The target is a CARD domain-containing protein: MADKILKDRRRLFVSSVSPGTLSSLLDELLDKKVLNQEEMERVRCENATTMDKARALIDSIIRKGPQACQILIAFICAEDSFLAEKLELSGPPSGSQLNTDSEAAPLPAPGGGHHGRHSGQL

The starting binder is a nanobody (VHH): QVQLVESGGGVVQPGRSLRLSCAASGFTLDDYASGWYRQAPGKQRELVASISAKSRQTNYADSVKGRFTISRDNSKNTMYLQMNSLKPEDTAVYYCATRVLRPVLGENYWGQGTQVTVSS

Backbone model:
């Protein structure tokens, strides 16, 4: 699931991530041991541009499997809300079947939703 | 119970300032990415300012850069939006939001919104 999400968003991630966000993501992934020191340095040192570093990073995370992808998604959401919005990483997968065939109410209408609602709750 | 409550909206003349507040209860605001969104009549809700959970990095929409400043006071569990040099196009309902992990993806929790009207 998470790996499919990142694969679908790869091009937009590469073109959209800022150098500051990329640096923060590398630090977090090293801290959580998703990347080791050698892997992190390869992304940072063997790539000249931010876009090339982003390509190297996201491809490495995708190759590591769904759990690594989930961790990267979580860090993007925690670190850069503008990037997370652009990549459509907010909320569960949209389901027109969920909304047309079933209630949208599982999104917490008064407190838990992400969009045109007037109140929020966890 | 988790709650976000905005305050500080109002009607102001162009060029003036307002400060919005977002008081959080039921969770520690600093643990999550947070931000301010706005929705003008007939438009989609848009993110205007954000503050990250980890690095405390702030980011802004281009339309508000240099005029708006997001901040957080952890002792009061409150987030702020300082809005300077207000323009009529800043007229909108402003919502604070906090991104909380639920399933695989983050989920925003929202306040009820506060109206900001900038009229000449």
């Amino acid at each position: 699931m998470a790996d499919k999400i990142l694969k679908d968003r790869r091009r937009l991630f590469v073109s959209s991530v800022s150098p500051g966000t990329l640096s923060s993501l590398l630090d977090e992934l090293l801290d959580k041991k998703v990347l080791n020191q050698e892997e992190m340095e390869r992304v940072r040192c063997e790539n000249a541009t931010t876009m090339d570093k982003a390509r190297a990073l996201i491809d490495s995370i995708i190759r590591k499997g769904p759990q690594a992808c989930q961790i990267l998604i979580a860090f993007i959401c925690a670190e850069d809300s503008f990037l997370a919005e652009k990549l459509e990483l907010s909320g569960p997968p949209s389901g027109s079947q969920l909304n047309t065939d079933s209630e949208a109410a599982p999104l917490p209408a008064p407190g838990g939703g992400h969009h045109g609602r007037h109140s929020g709750q966890l | 119970q988790v709650q976000l409550v905005e305050s500080g909206g109002g009607v102001v003349q162009p060029g003036r300032s307002l400060r919005l507040s977002c008081a959080a209860s039921g969770f520690t605001l600093d643990d999550y990415a947070s931000g301010w969104y706005r929705q003008a009549p007939g438009k989609q809700r848009e993110l205007v300012a954000s503050i990250s959970a980890k690095s405390r990095q702030t980011n802004y929409a281009d339309s508000v850069k240099g005029r708006f400043t997001i901040s957080r006071d952890n002792s009061k569990n409150t987030m702020y939006l300082q809005m300077n040099s207000l323009k009529p196009e800043d007229t909108a309902v402003y919502y604070c939001a906090t991104r909380v992990l639920r399933p695989v993806l983050g989920e925003n929790y929202w306040g009820q919104g506060t109206q900001v009207t900038v009229s000449s």

The site centers on the target's helical surface from A74 to E85 and the loop at L89 to G91. The binder's CDR1 and CDR2 meet target A78 and E79, its framework and CDR2 cover target F82, and its CDR3 pairs with the loop's backbone. Numbering is sequential along each chain, not by an antibody scheme, and residues are the binder's unless marked as the target's. All structures and effects on binding described here come from computation, not experiment.

## Design 1: S50→R

S50 in CDR2 rests against target F82. What does S50→R do?

Result: The edit is computed to be strongly unfavorable, and no reliable pose emerges. Long, charged arginine probably fits poorly against the aromatic ring.

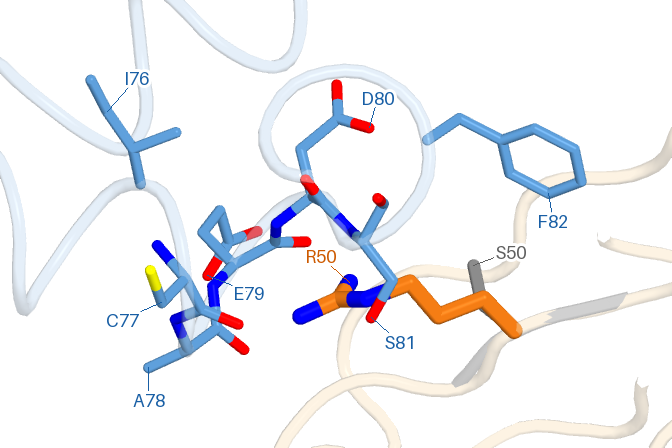
S50→R overlaid on the earlier pose near target S81 and F82, with the old side chain gray, the new one orange and target residues blue. Here and below, any dashes link polar atoms that lie close in one sampled model; the text counts only contacts that most of the models share.

## Design 2: V104→S

V104 in CDR3 grazes target Q70 and I73. How does V104→S compare with the start?

Result: Serine is computed to be unfavorable, and the binder's placement becomes uncertain. Even a light nonpolar contact may help seat this loop.

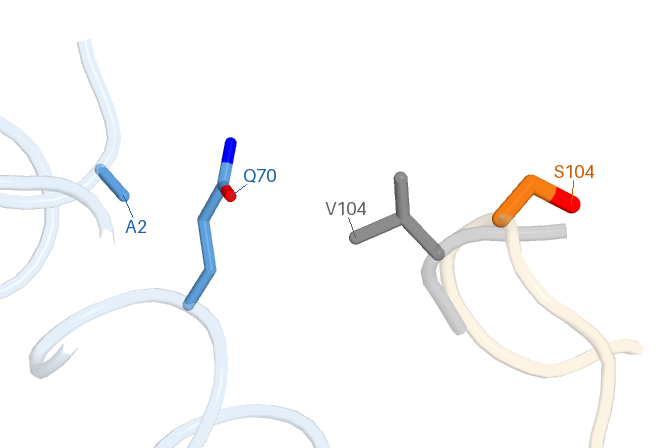
V104→S beside target A2 and Q70.

## Design 3: R99→F

R99 in CDR3 touches target C77, forms a salt bridge with target E85 and hydrogen-bonds to target S90. What follows from R99→F?

Result: This change is computed to be unfavorable, with no dependable pose. The rigid ring may fit this loop poorly, and it cannot replace arginine's polar bonds.

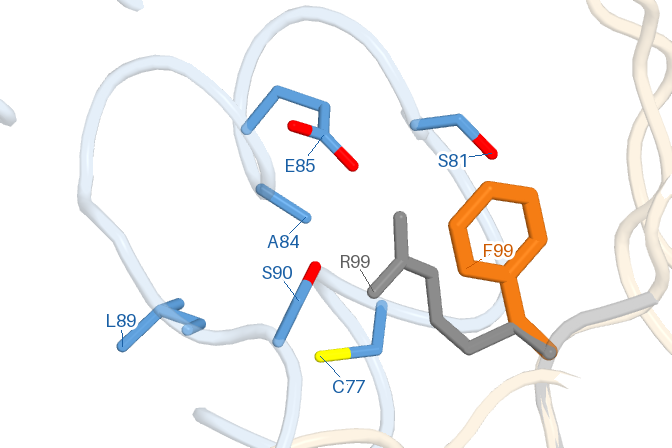
R99→F overlaid on the earlier pose near target C77, E85 and S90.

## Design 4: S52→F

S52 in CDR2 lies against target E79. How does S52→F fare?

Result: It is computed to be strongly unfavorable. The binder cannot be placed with confidence, but a bulky ring plausibly crowds the acidic side chain. The start remains the running best.

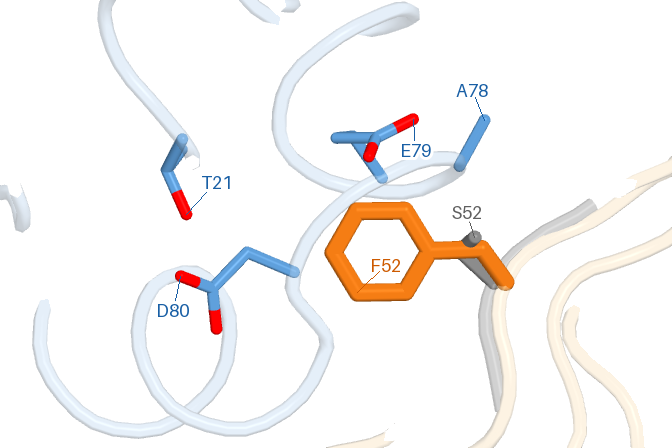
S52→F overlaid on the earlier pose near target T21 and E79.

## Design 5: L101→M + Y109→F

In CDR3, L101 contacts target A74 and Y109 brushes target G120. What comes of L101→M + Y109→F?

Result: The pair is computed to be favorable and becomes the running best. In a shifted pose, M101 reaches target A74 and C77, while F109 has no steady partner. V104 gains packing against target A2 and a backbone hydrogen bond to target Q70. Flexible methionine may follow the helix better, though neither edit is tested alone.

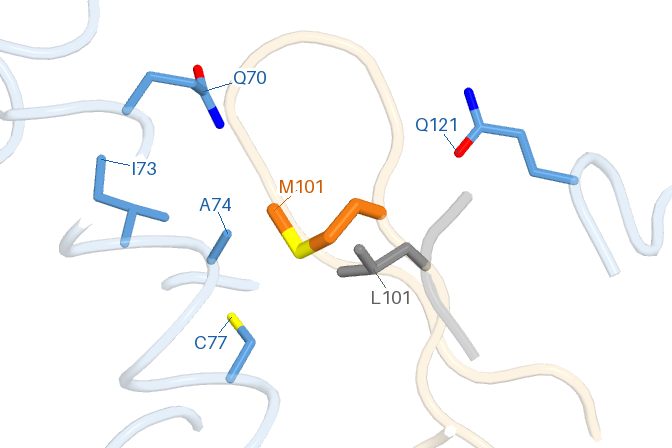
L101→M beside target A74 and C77.

## Design 6: A53→V + R99→S

A53 in CDR2 shares a backbone hydrogen bond with target A78, and R99 meets target C77, E85 and S90. What does A53→V + R99→S do?

Result: Together they are computed to be unfavorable. V53 keeps the bond and adds packing against target A78, but S99 only grazes target C77. The pose moves, and M101 and V104 lose packing. A loosened CDR3 may be responsible, but either edit could contribute.

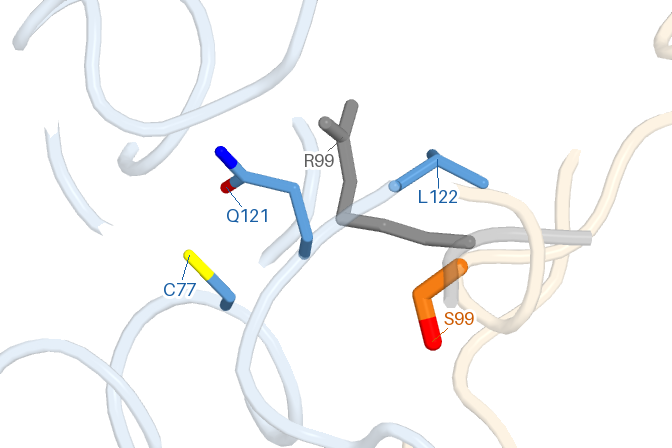
R99→S near target C77, with the old binder overlaid on the new pose.

## Design 7: R99→L

R99 still bridges to target E85 and contacts target C77 and S90. How does R99→L affect the running best?

Result: Here leucine is computed to be strongly unfavorable, and no trustworthy pose is found. This version of CDR3 may rely on arginine's polar bonds to stay seated.

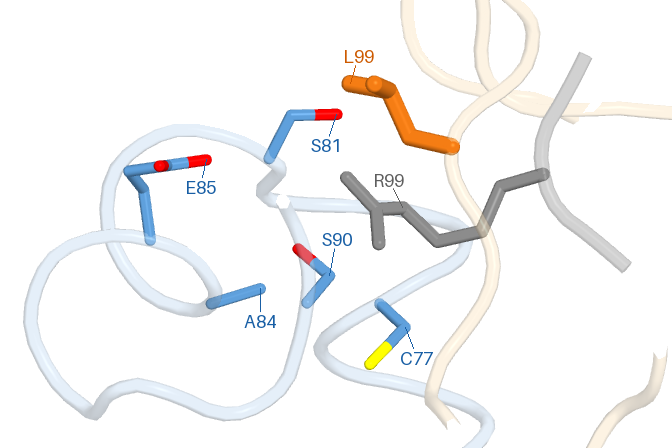
R99→L beside target C77, E85 and S90.

## Design 8: G106→L

G106 in CDR3 hydrogen-bonds to the backbone of target L89 and G91. What happens with G106→L?

Result: The added side chain is computed to be unfavorable. L106 touches target C77 and S90, but the backbone pairing disappears as the pose shifts, along with contacts made by V104 and L105. Glycine probably lets the two backbones approach closely.

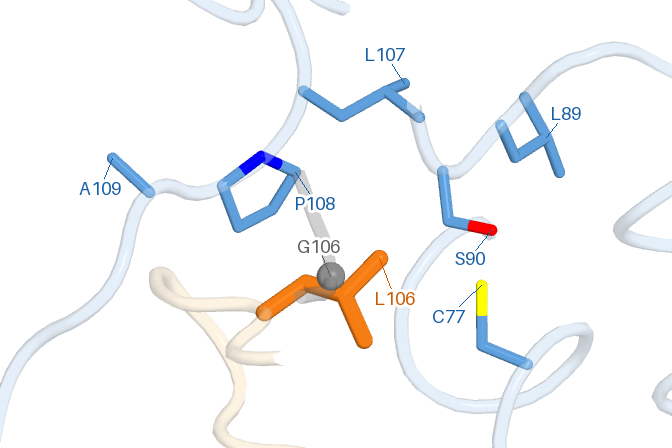
G106→L beside target C77, L89 and S90.

## Design 9: R102→N

R102 in CDR3 has no lasting contact with the target. What is the effect of R102→N?

Result: Asparagine is computed to be unfavorable, although it also lacks a partner. The pose shifts, R99 trades target C77 for target S81, and V104 loses target A2 and Q70. Direct contacts at 102 do not explain this, so loop shape may matter.

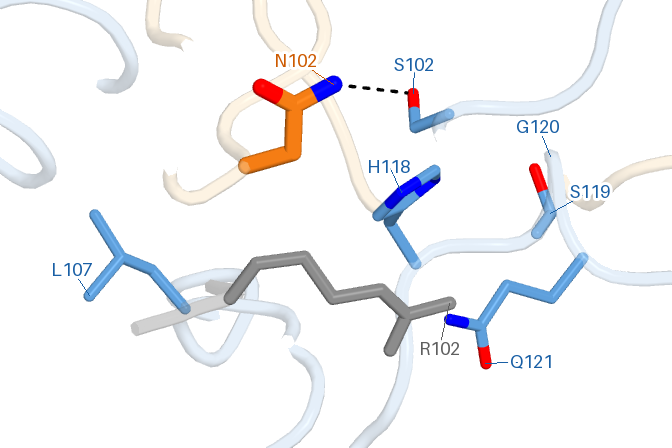
R102→N with target H118, S119 and G120.

## Design 10: P103→G

P103, also in CDR3, makes no steady target contact. How does P103→G compare?

Result: Glycine is computed to be strongly favorable and joins M101 and F109 in the running best. The pose changes, yet G103 only skims target Q70. Removing proline's backbone constraint may let neighboring residues settle better.

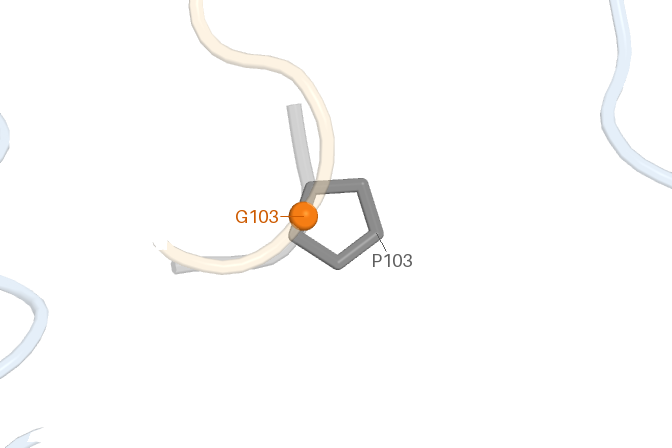
P103→G, with the old binder overlaid on the new pose.

## Design 11: N108→K

N108 in CDR3 lightly touches target E85. What does N108→K bring?

Result: The edit is computed to be about neutral and is not kept. K108 forms a salt bridge with target E85, V104 gains packing against target Q70, and a G106 backbone bond moves from target G91 to target S90. The cost of taking water away from the charges may offset the bridge.

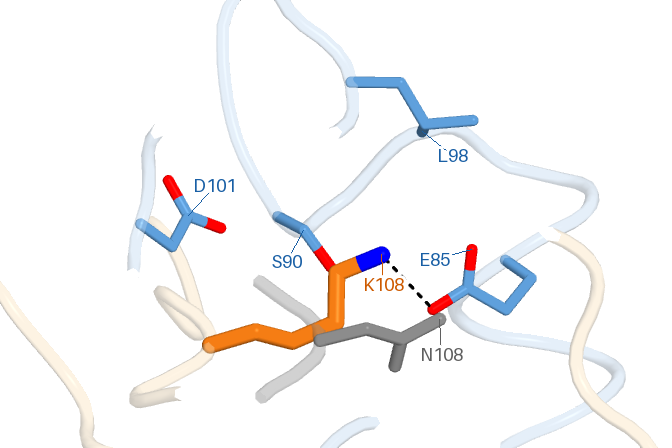
N108→K beside target E85 and S90.

## Design 12: A33→Y

A33 in CDR1 sits against target A78. How does A33→Y fare?

Result: Tyrosine is computed to be unfavorable. It contacts target A78, S81 and L107, and the shifted framework meets target L107, P108 and P110. However, Y37 loses its hydrogen bond and packing with target E85, suggesting that the ring displaces the binder from a better fit.

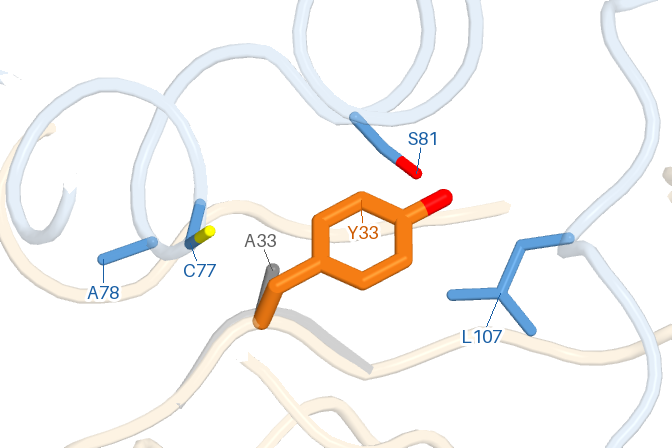
A33→Y near target A78, S81 and L107, with the old binder overlaid on the new pose.

## Design 13: V100→I + G103→A

In CDR3, V100 rests on target L107 and P108, and G103 grazes target Q70. What follows from V100→I + G103→A?

Result: The combination is computed to be unfavorable. In the altered pose, I100 only brushes target A105 and L107, A103 still grazes target Q70, and Q57 gains packing against target E79. Extra bulk or reduced backbone freedom could be the cause, and the two cannot be separated.

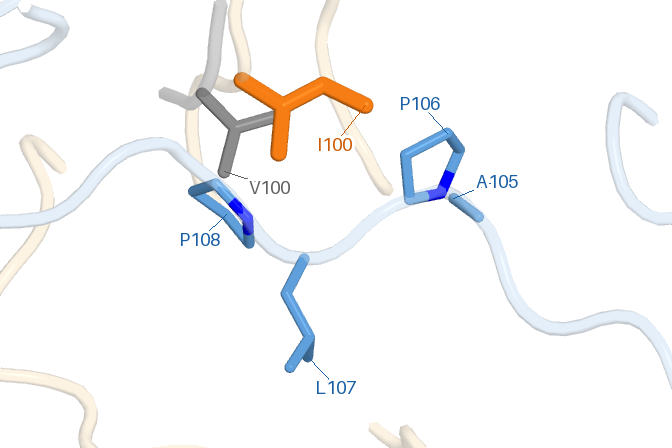
V100→I beside target A105, L107 and P108.

## Design 14: A33→G

A33 contacts target A78 in the running best. What does A33→G do?

Result: Predicted binding is essentially unchanged, so alanine stays. G33 makes only faint contact with target A78, while a pose shift brings F109 against target L107. The methyl group seems dispensable, or the new contact compensates.

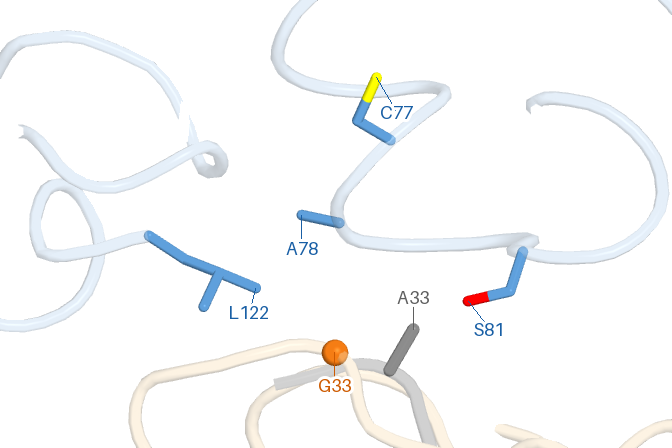
A33→G beside target A78 and S81.

## Design 15: R99→S + F109→Y

R99 engages target C77, E85 and S90, while F109 has no stable partner. How does R99→S + F109→Y compare?

Result: The pair is computed to be roughly neutral and is not carried forward. The pose shifts, S99 grazes target C77, Y109 grazes target A105, and V104 gains packing against target Q70. The salt bridge may matter less with G103 present, though the second edit clouds that inference.

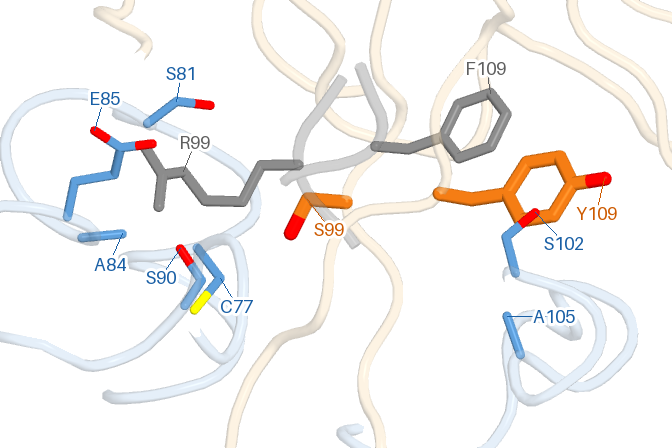
R99→S + F109→Y with target C77, E85 and A105.

## Design 16: R99→L

R99 contacts target C77, E85 and S90 from a loop that now carries G103. What does R99→L do in this setting?

Result: This time leucine is computed to be favorable, and it enters the running best. L99 keeps the packing against target C77 and S90 without the polar bonds. The pose adjusts, pressing A53 against target A78 and R56 against target E28, although E107 nears the like-charged target D101. Only P103→G separates this from design 7, so a freer loop probably lets leucine fit.

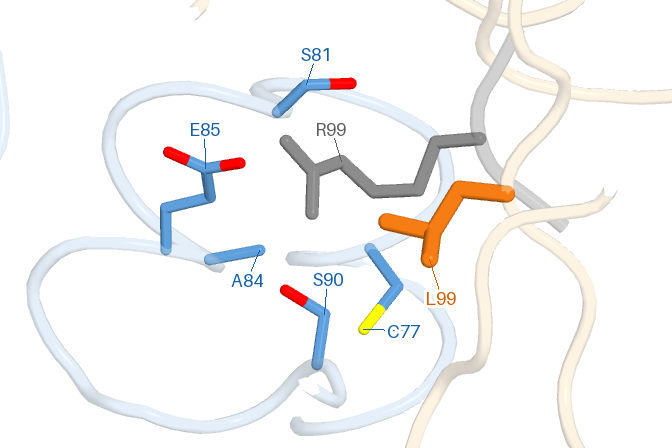
R99→L beside target C77, E85 and S90.

## Design 17: Q57→W

Q57 in CDR2 hydrogen-bonds to target T21 and to both the side chain and backbone of target E79. What comes of Q57→W?

Result: Tryptophan is computed to be strongly unfavorable. It bonds to target S24 and E79 but loses target T21 and the backbone bond. As the pose moves, L47, A53 and R56 each lose packing. Glutamine's amide both donates and accepts hydrogen bonds, which likely suits this polar patch better.

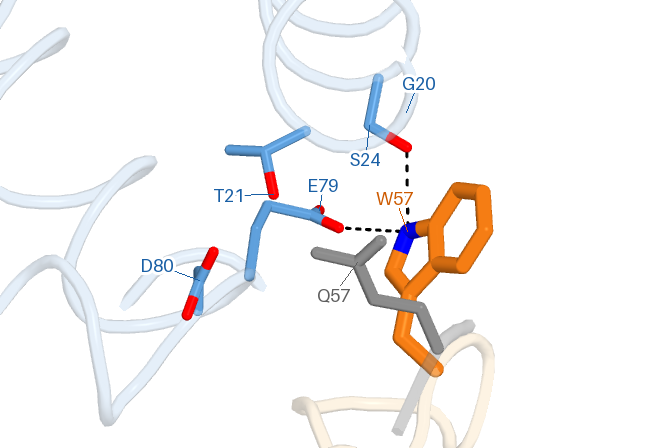
Q57→W beside target T21, S24 and E79.

## The overall best

Design 16 carries R99→L + L101→M + P103→G + Y109→F, a set computed to be strongly favorable relative to the start, with a confidently modelled interface.

Its sequence is: QVQLVESGGGVVQPGRSLRLSCAASGFTLDDYASGWYRQAPGKQRELVASISAKSRQTNYADSVKGRFTISRDNSKNTMYLQMNSLKPEDTAVYYCATLVMRGVLGENFWGQGTQVTVSS

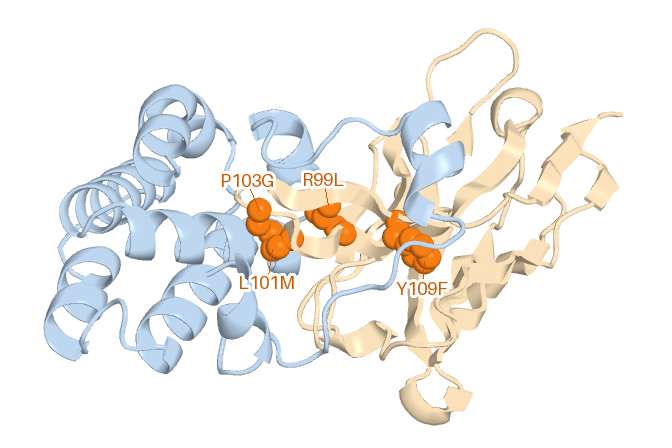
The final complex, with the target pale blue, the binder pale orange and side chains that differ from the start as orange spheres.

## What this target wants

The predictions favor small side chains facing target A78, E79 and F82: alanine or glycine at binder position 33, and serine at 50 and 52. Polar bonds surround this patch, from Q57 to target T21 and E79, R56 to target E28 and E79, and Y37 to target E85.

In CDR3, they favor nonpolar packing by L99, M101, V104 and L105, with glycine at 106 for backbone pairing and at 103, apparently for flexibility. Leucine at 99 is preferred only alongside G103, and arginine does better when P103 remains.

They argue against bulky replacements at 33, 50, 52, 57 and 106, serine at 104 and asparagine at 102. An added salt bridge from position 108 brings no clear predicted gain.